# An antibody Fv against a Pseudomonas DUF6966 protein

The starting design is an antibody Fv that sits across the helices of a DUF6966 domain-containing protein from Pseudomonas and reaches onto a connecting loop. Every structure and outcome here is computed, and none has been measured.

Target: MKDIRKISTTLARTAELLRTFGHPQWVDRLEECSLALPQDTAYAFSRLMSLYGGMGSINDVVLYENAKPLLDENNELQGLLSVLHQLCAGSH

Starting design: VH: EVQLVESGGGLVKPGGSLKLSCAASGFTVSDHAMSWVRQTPEKRLEWVAMILPRSDRSYYPDSVKGRFTISRDNAKNTLYLQMSSLRSEDTAMYYCARIGRFSPLEYWGQGTLVTVSS VL: DIQMTQSPASQSASLGESVTITCLASQTVDNYVAWYQQKPGKSPQLLIYAASKLADGVPSRFSGSGSGTKFSFKISSLQAEDFVSYYCQQNLLSLMTFGGGTKLEIK

The predicted pose of the binder on its target:
């Protein structure tokens, strides 16, 4: 069973983190998924899952400040991406 | 300068149809999620349609689903609302709006009035 | 559907005072709440998004707060142009819903 509200709030927090560190193209893709919820969950999940894997996927994003990778923020990003994947990819 | 200008409202009998237009300038309409919102004579605001950026996917509340269709013409930079099977409760001022980040309605047009009466 | 209960429906106040308007959501909406101002005969205009963020060009006397289910909108140091109508809106899910509105009247 999908927890749409948790998926939506996790999308929002992921988008906020990505916007803060200069990734507006990823933010646009995440917000598009969020706008399709709850009426079009199959479409939203398909679009979201297509962001994972492949060349230049959302998993490849590294957050930087002053040309240095940010340890805590990258751990948070990867945690959020993992939770989204689990919530959207289960049993469907 | 972002500008949205609605047109096509008028008086229509119950069961009739109307097509509303929203001419957009200052931005490319297909790059943004767009919405129609109506305000009833009692001043209540109700969302009635949304269309995703760069796609034909659209969403509606149950009150209008199957009767209203949002669409756009990218060559004319224009958003549409096709309304059919109109009822008296559809009487309202109809606004088009651009959806911004965090999903607010960040820009609104001036509105076009639809009156459904026998 | 998520219901937004806005209160009060009307409020009287004097120039220079502060007022607070509340919206209660029937379910959590995180911080996905917007506030709009509507002057008579005009369309609504965005003031606040994400519960607390000011839209571009909005004076700092307007503020918003809250998360989850309870949200507040405050106008400090009321000016004459502020005596108009205000609406809250949740937009966490695509089925966006609005509060019933608050008409602010000069005393």
């Amino acid at each position: 069973m999908k927890d749409i509200r948790k998926i939506s709030t996790t999308l929002a927090r992921t988008a906020e983190l990505l916007r803060t560190f200069g990734h507006p193209q990823w933010v646009d893709r995440l917000e598009e998924c969020s706008l399709a919820l709850p009426q079009d969950t199959a479409y939203a999940f398909s679009r979201l899952m297509s962001l994972y894997g492949g060349m230049g996927s959302i998993n490849d994003v590294v957050l930087y400040e002053n040309a240095k990778p940010l340890l805590d923020e990258n751990n948070e990003l990867q945690g959020l991406l993992s939770v989204l994947h689990q919530l959207c990819a289960g049993s469907h | 300068e972002v500008q949205l200008v609605e047109s096509g409202g008028g008086l229509v009998k119950p069961g009739g149809s109307l097509k509303l237009s929203c001419a957009a300038s200052g931005f490319t309409v297909s790059d943004h999620a767009m919405s129609w919102v109506r305000q009833t004579p009692e001043k209540r605001l109700e969302w009635v349609a949304m269309i995703l950026p760069r796609s034909d996917r659209s969403y509606y509340p149950d009150s209008v689903k199957g009767r209203f269709t949002i669409s756009r013409d990218n060559a004319k930079n224009t958003l549409y609302l096709q309304m059919s099977s109109l009822r008296s409760e559809d009487t309202a001022m109809y606004y088009c709006a651009r959806i911004g980040r965090f999903s607010p309605l960040e820009y609104w047009g001036q509105g076009t009035l639809v009156t459904v009466s026998s | 559907d998520i219901q937004m209960t806005q209160s009060p429906a009307s409020q009287s106040a004097s120039l220079g005072e502060s007022v607070t308007i509340t919206c209660l959501a029937s379910q959590t909406v995180d911080n996905y709440v917007a506030w709009y101002q509507q002057k008579p005969g005009k369309s609504p205009q965005l003031l606040i998004y994400a519960a607390s963020k000011l839209a571009d060009g909005v004076p700092s006397r307007f503020s918003g707060s809250g998360s989850g289910t309870k949200f507040s909108f405050k106008i400090s140091s009321l000016q004459a142009e502020d005596f108009v109508s205000y609406y809250c809106q949740q937009n966490l899910l695509s089925l966006m819903t609005f509060g019933g509105g608050t008409k602010l009247e000069i005393k």

Numbering runs sequentially along each chain, without an antibody scheme. Heavy-chain CDR-H2 lies against target E32, L35 and the stretch around D40, while CDR-H3 reaches target D28 and E31. Light-chain CDR-L1 follows the target helix from R5 to A12, and CDR-L3 meets the target loop at L37, P38 and Q39. Each mutant is made from the working design, the best so far, and compared with it.

## CDR-H2 and the light-chain loops

With heavy-chain Y59N/light-chain T28D, the Fv is predicted to bind far less readily. The tyrosine rests against target A36, Q39 and D40 and hydrogen-bonds to D40, while the threonine touches target R5. The mutant cannot be placed reliably on the target, and this pair alone cannot show which swap is responsible. Neither is kept.

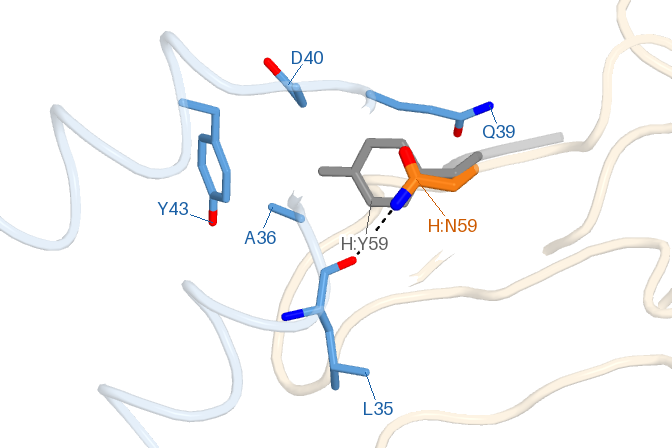
Heavy-chain Y59N, with the old side chain gray, the new one orange, and target L35, A36, Q39, D40 and Y43 blue. Here and below, any dashes link polar atoms that lie close in one sampled model; a bond that most other predictions lack is treated as absent in the text.

Light-chain T28Q is modelled to bind about as tightly as the working design. Glutamine leans on target R5 just as threonine does. Elsewhere, heavy-chain R101 loses its salt bridge to target D28 at no evident cost. Threonine stays.

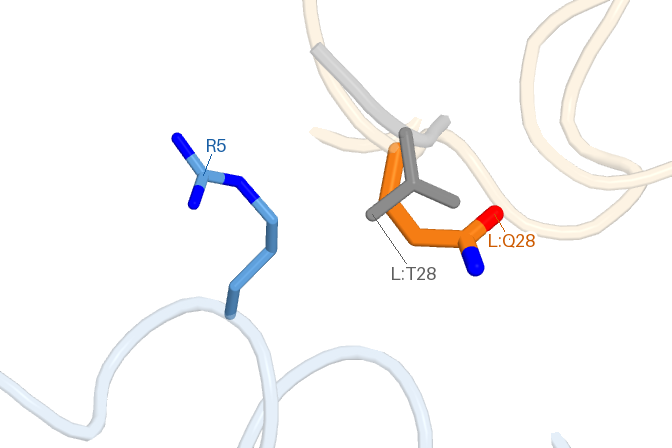
Light-chain T28Q beside target R5.

Heavy-chain R54Y is computed to be roughly affinity-neutral. Arginine only grazes target E32, and tyrosine finds no lasting partner, suggesting that this position contributes little. A hydrogen bond appears between light-chain Y32 and target E31, but the swap is not carried forward.

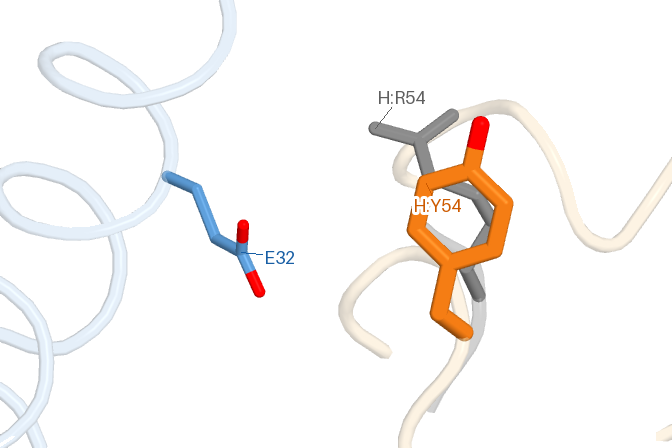
Heavy-chain R54Y near target E32.

With heavy-chain Y59N alone, the predicted interaction suffers badly. Again there is no trustworthy pose, so this swap is enough to reproduce the double mutant's large loss. Asparagine can form hydrogen bonds, but is probably too short to replace the ring against target A36 and Q39 or to reach D40.

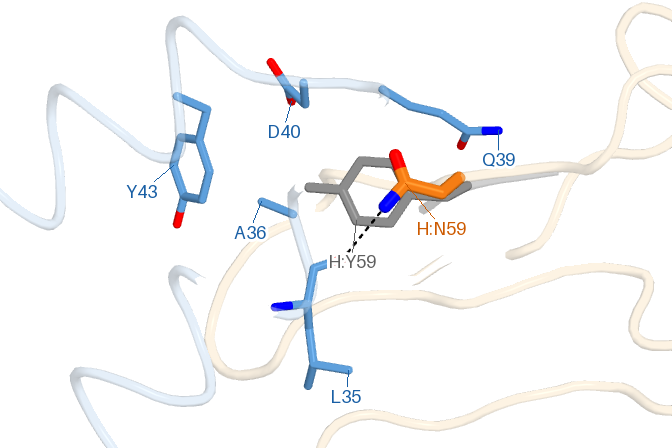
Heavy-chain Y59N with target A36, Q39 and D40.

Light-chain S94F versus the working design: weaker in the prediction. Serine hydrogen-bonds to the backbone of target L37 through both its own backbone and its hydroxyl. Phenylalanine spreads over target L35, L37, P38 and Q39, and light-chain L93 picks up target R5, but both bonds disappear. The added surface apparently cannot compensate, and serine stays.

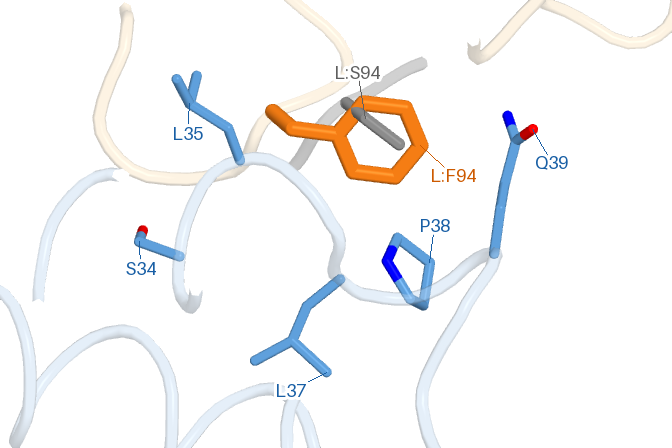
Light-chain S94F with target L35, L37, P38 and Q39.

If heavy-chain Y59T is made, binding is expected to be much poorer. As with asparagine, the complex has no dependable pose. Threonine retains a hydroxyl but holds it close to the backbone, which suggests that tyrosine's ring and reach are what matter. The starting design remains the working design.

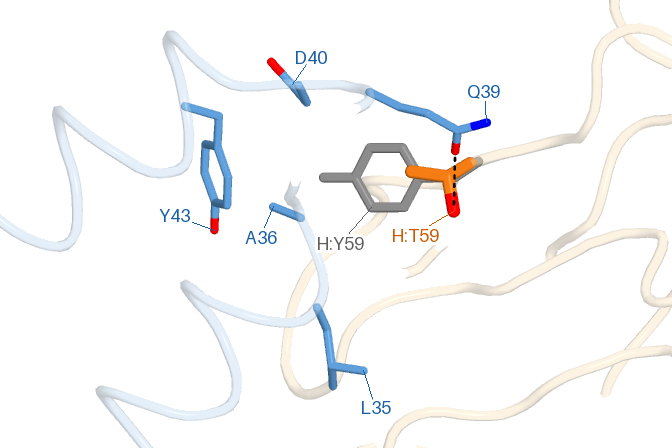
Heavy-chain Y59T with target A36, Q39 and D40.

## CDR-H3 and its light-chain neighbours

Given heavy-chain S103L, the Fv is predicted to bind more readily. Serine hardly reaches target L35, whereas leucine settles against both L35 and E31. A larger nonpolar side chain plausibly suits the target's leucine and the carbon stem of its glutamate. S103L joins the working design.

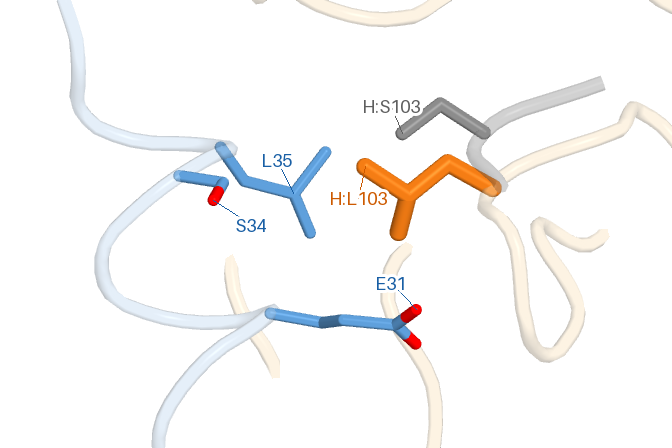
Heavy-chain S103L with target E31, S34 and L35.

The heavy-chain R101S/light-chain D30E mutant is modelled to bind more tightly. Heavy-chain position 101 gives up its salt bridge to target D28 and only brushes R19 and E31. Light-chain position 30, which in the working design touches just target A12, now lies along T9, A12 and R13, probably thanks to glutamate's extra carbon. Meanwhile, heavy-chain F102 loses touch with target E16, and light-chain L93 with target P38. Both swaps are kept, though neither can be credited separately.

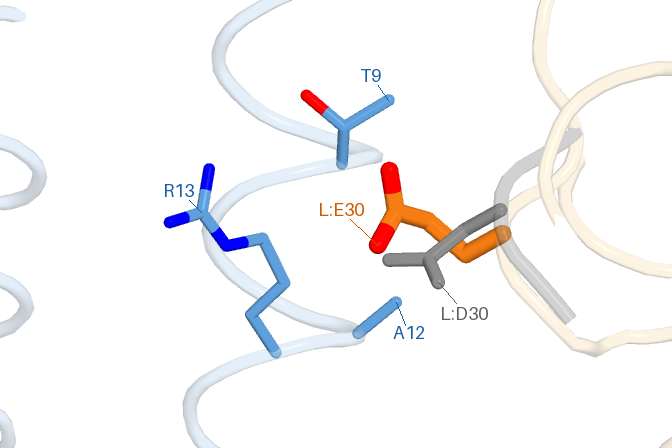
Light-chain D30E with target T9, A12 and R13.

Light-chain S94V is computed to reduce affinity. In the working design, serine's hydroxyl now bonds to the backbone of both target L35 and L37. Valine preserves the contact with L35 and the backbone-to-backbone bond with L37, but has no hydroxyl. That is the likely cost, and the swap is dropped.

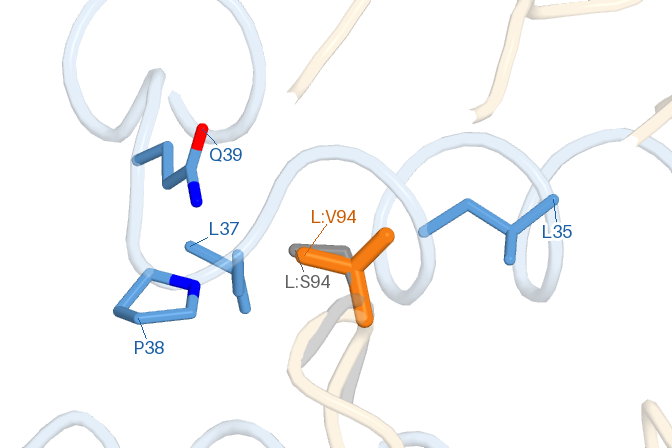
Light-chain S94V with target L35, L37, P38 and Q39.

With heavy-chain F102Y, the predicted interaction benefits. Phenylalanine lies against target R19 and bonds through its backbone to target E31. Tyrosine keeps both contacts, rests on target E16 too, and hydrogen-bonds to E16 and R19. Heavy-chain S101 also gains a bond to target R19. A hydroxyl that can both donate and accept seems well matched to this acid and base. F102Y is carried forward.

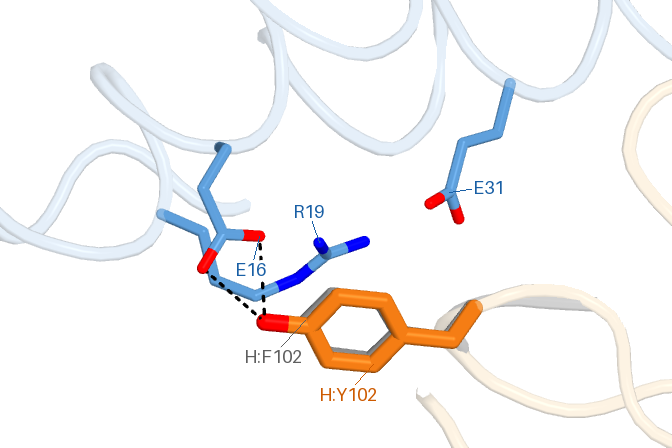
Heavy-chain F102Y with target E16, R19 and E31.

## CDR-L3, CDR-L1 and the edge of CDR-H2

Light-chain S94V, set against the updated working design, is predicted to bind more weakly. Valine now touches target L35, L37 and Q39 and holds the backbone bond to L37, but serine's hydroxyl bonds are gone again. Light-chain L93 also slips off target L37. Serine stays.

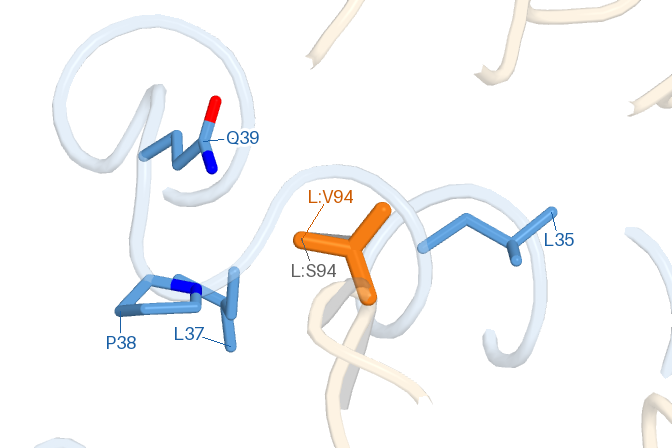
Light-chain S94V beside target L35, L37 and Q39.

If light-chain Q27E/L92H is made, binding is expected to be poorer. At light-chain position 27, a hydrogen bond and close contact with target R5 give way to a salt bridge. Histidine touches target S8 as leucine does, while light-chain E30 loses target T9. Poorer packing along this helix may outweigh the new charge pair, but the two effects cannot be separated. Both swaps are dropped.

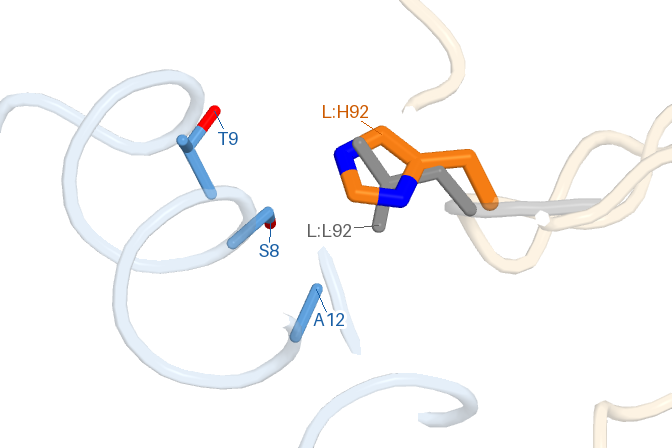
Light-chain L92H with target S8, T9 and A12.

Carrying heavy-chain S58A, the Fv is predicted to bind much as before. Although the position lies between heavy-chain R57 and Y59, neither serine nor alanine makes lasting contact with the target. The working design is unchanged.

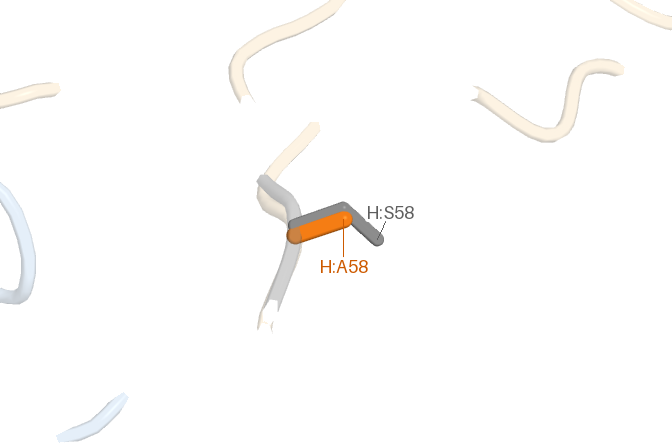
Heavy-chain S58A, with no target residue near enough to draw.

Light-chain S94R is modelled to bind more loosely. Serine's bonds to the backbone of target L35 and L37 vanish, arginine merely skims target P38, and light-chain L93 loses target L37. A long, charged side chain seems a poor fit so close to the target's backbone, and it is not kept.

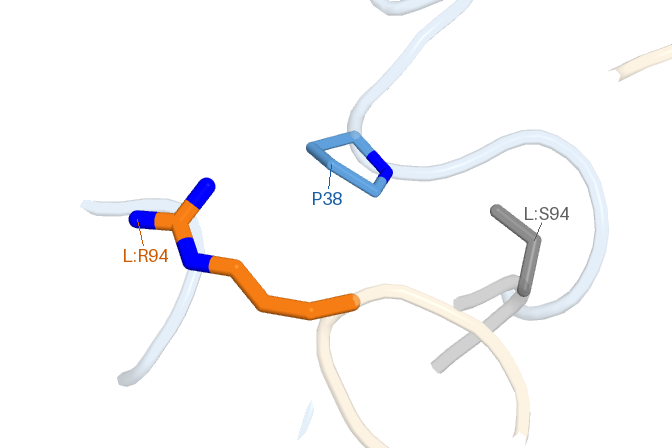
Light-chain S94R near target P38, with the old binder laid onto the new pose.

Light-chain E30G comes out as affinity-reducing in the computation. Glutamate lies along target T9, A12 and R13 and by now forms a salt bridge with R13. Glycine keeps none of these contacts, so both length and charge may matter. Glutamate stays.

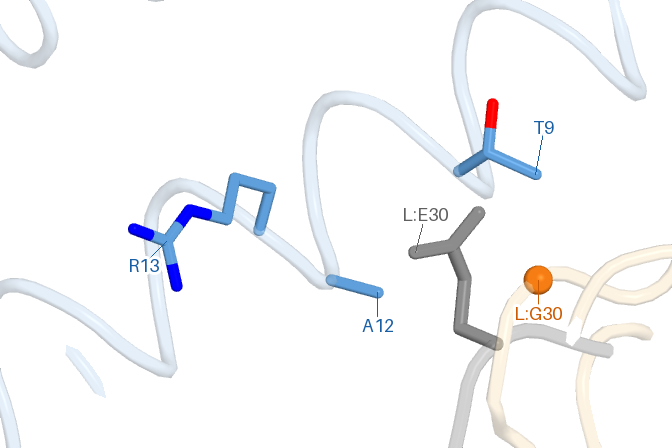
Light-chain E30G with target T9, A12 and R13.

With light-chain N91G, the modelled interaction benefits. Neither residue holds a steady contact with the target, so direct contacts do not explain the gain. Next door, light-chain L92 adds target T9 and A12, and light-chain L93 trades target L37 for R5. Glycine may let CDR-L3 settle closer to the helix. The swap is kept.

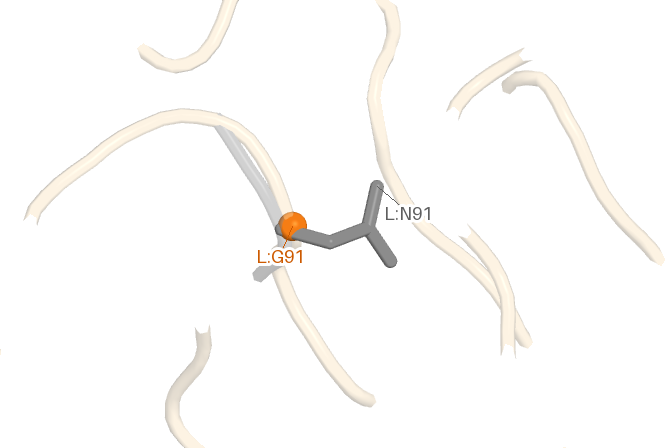
Light-chain N91G, with no target residue near enough to draw.

## The whole interface

The best design carries heavy-chain R101S/F102Y/S103L and light-chain D30E/N91G. It is predicted to bind far better than the start, and its interface is modelled with confidence.

Final design: VH: EVQLVESGGGLVKPGGSLKLSCAASGFTVSDHAMSWVRQTPEKRLEWVAMILPRSDRSYYPDSVKGRFTISRDNAKNTLYLQMSSLRSEDTAMYYCARIGSYLPLEYWGQGTLVTVSS VL: DIQMTQSPASQSASLGESVTITCLASQTVENYVAWYQQKPGKSPQLLIYAASKLADGVPSRFSGSGSGTKFSFKISSLQAEDFVSYYCQQGLLSLMTFGGGTKLEIK

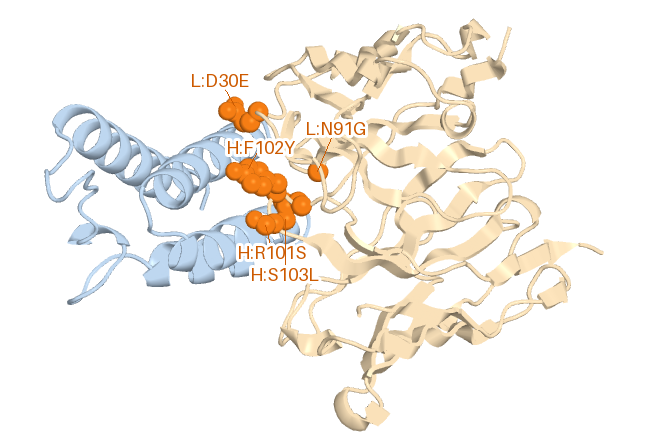
The final complex, with the target pale blue, the binder pale orange and side chains that differ from the start as orange spheres.

At the target loop, the predictions favor tyrosine at heavy-chain 59, covering target A36 and Q39 and bonding to D40, which also pairs with heavy-chain R57. They favor a nonpolar surround for target L35, where heavy-chain L103 joins heavy-chain M50 and L52.

On the helices, they favor tyrosine at heavy-chain 102 for target E16 and R19, and glutamate at light-chain 30 for target R13. Serine at heavy-chain 101 fits this arrangement, though its own contribution is untested. Glycine at light-chain 91 appears to help indirectly.

Light-chain 94 does best as serine, probably for its small size and hydroxyl, although its bonds are not among the final model's contacts. The predictions argue against phenylalanine, valine or arginine there, against glycine at light-chain 30, against the light-chain Q27E/L92H pair and, most strongly, against a short polar side chain at heavy-chain 59.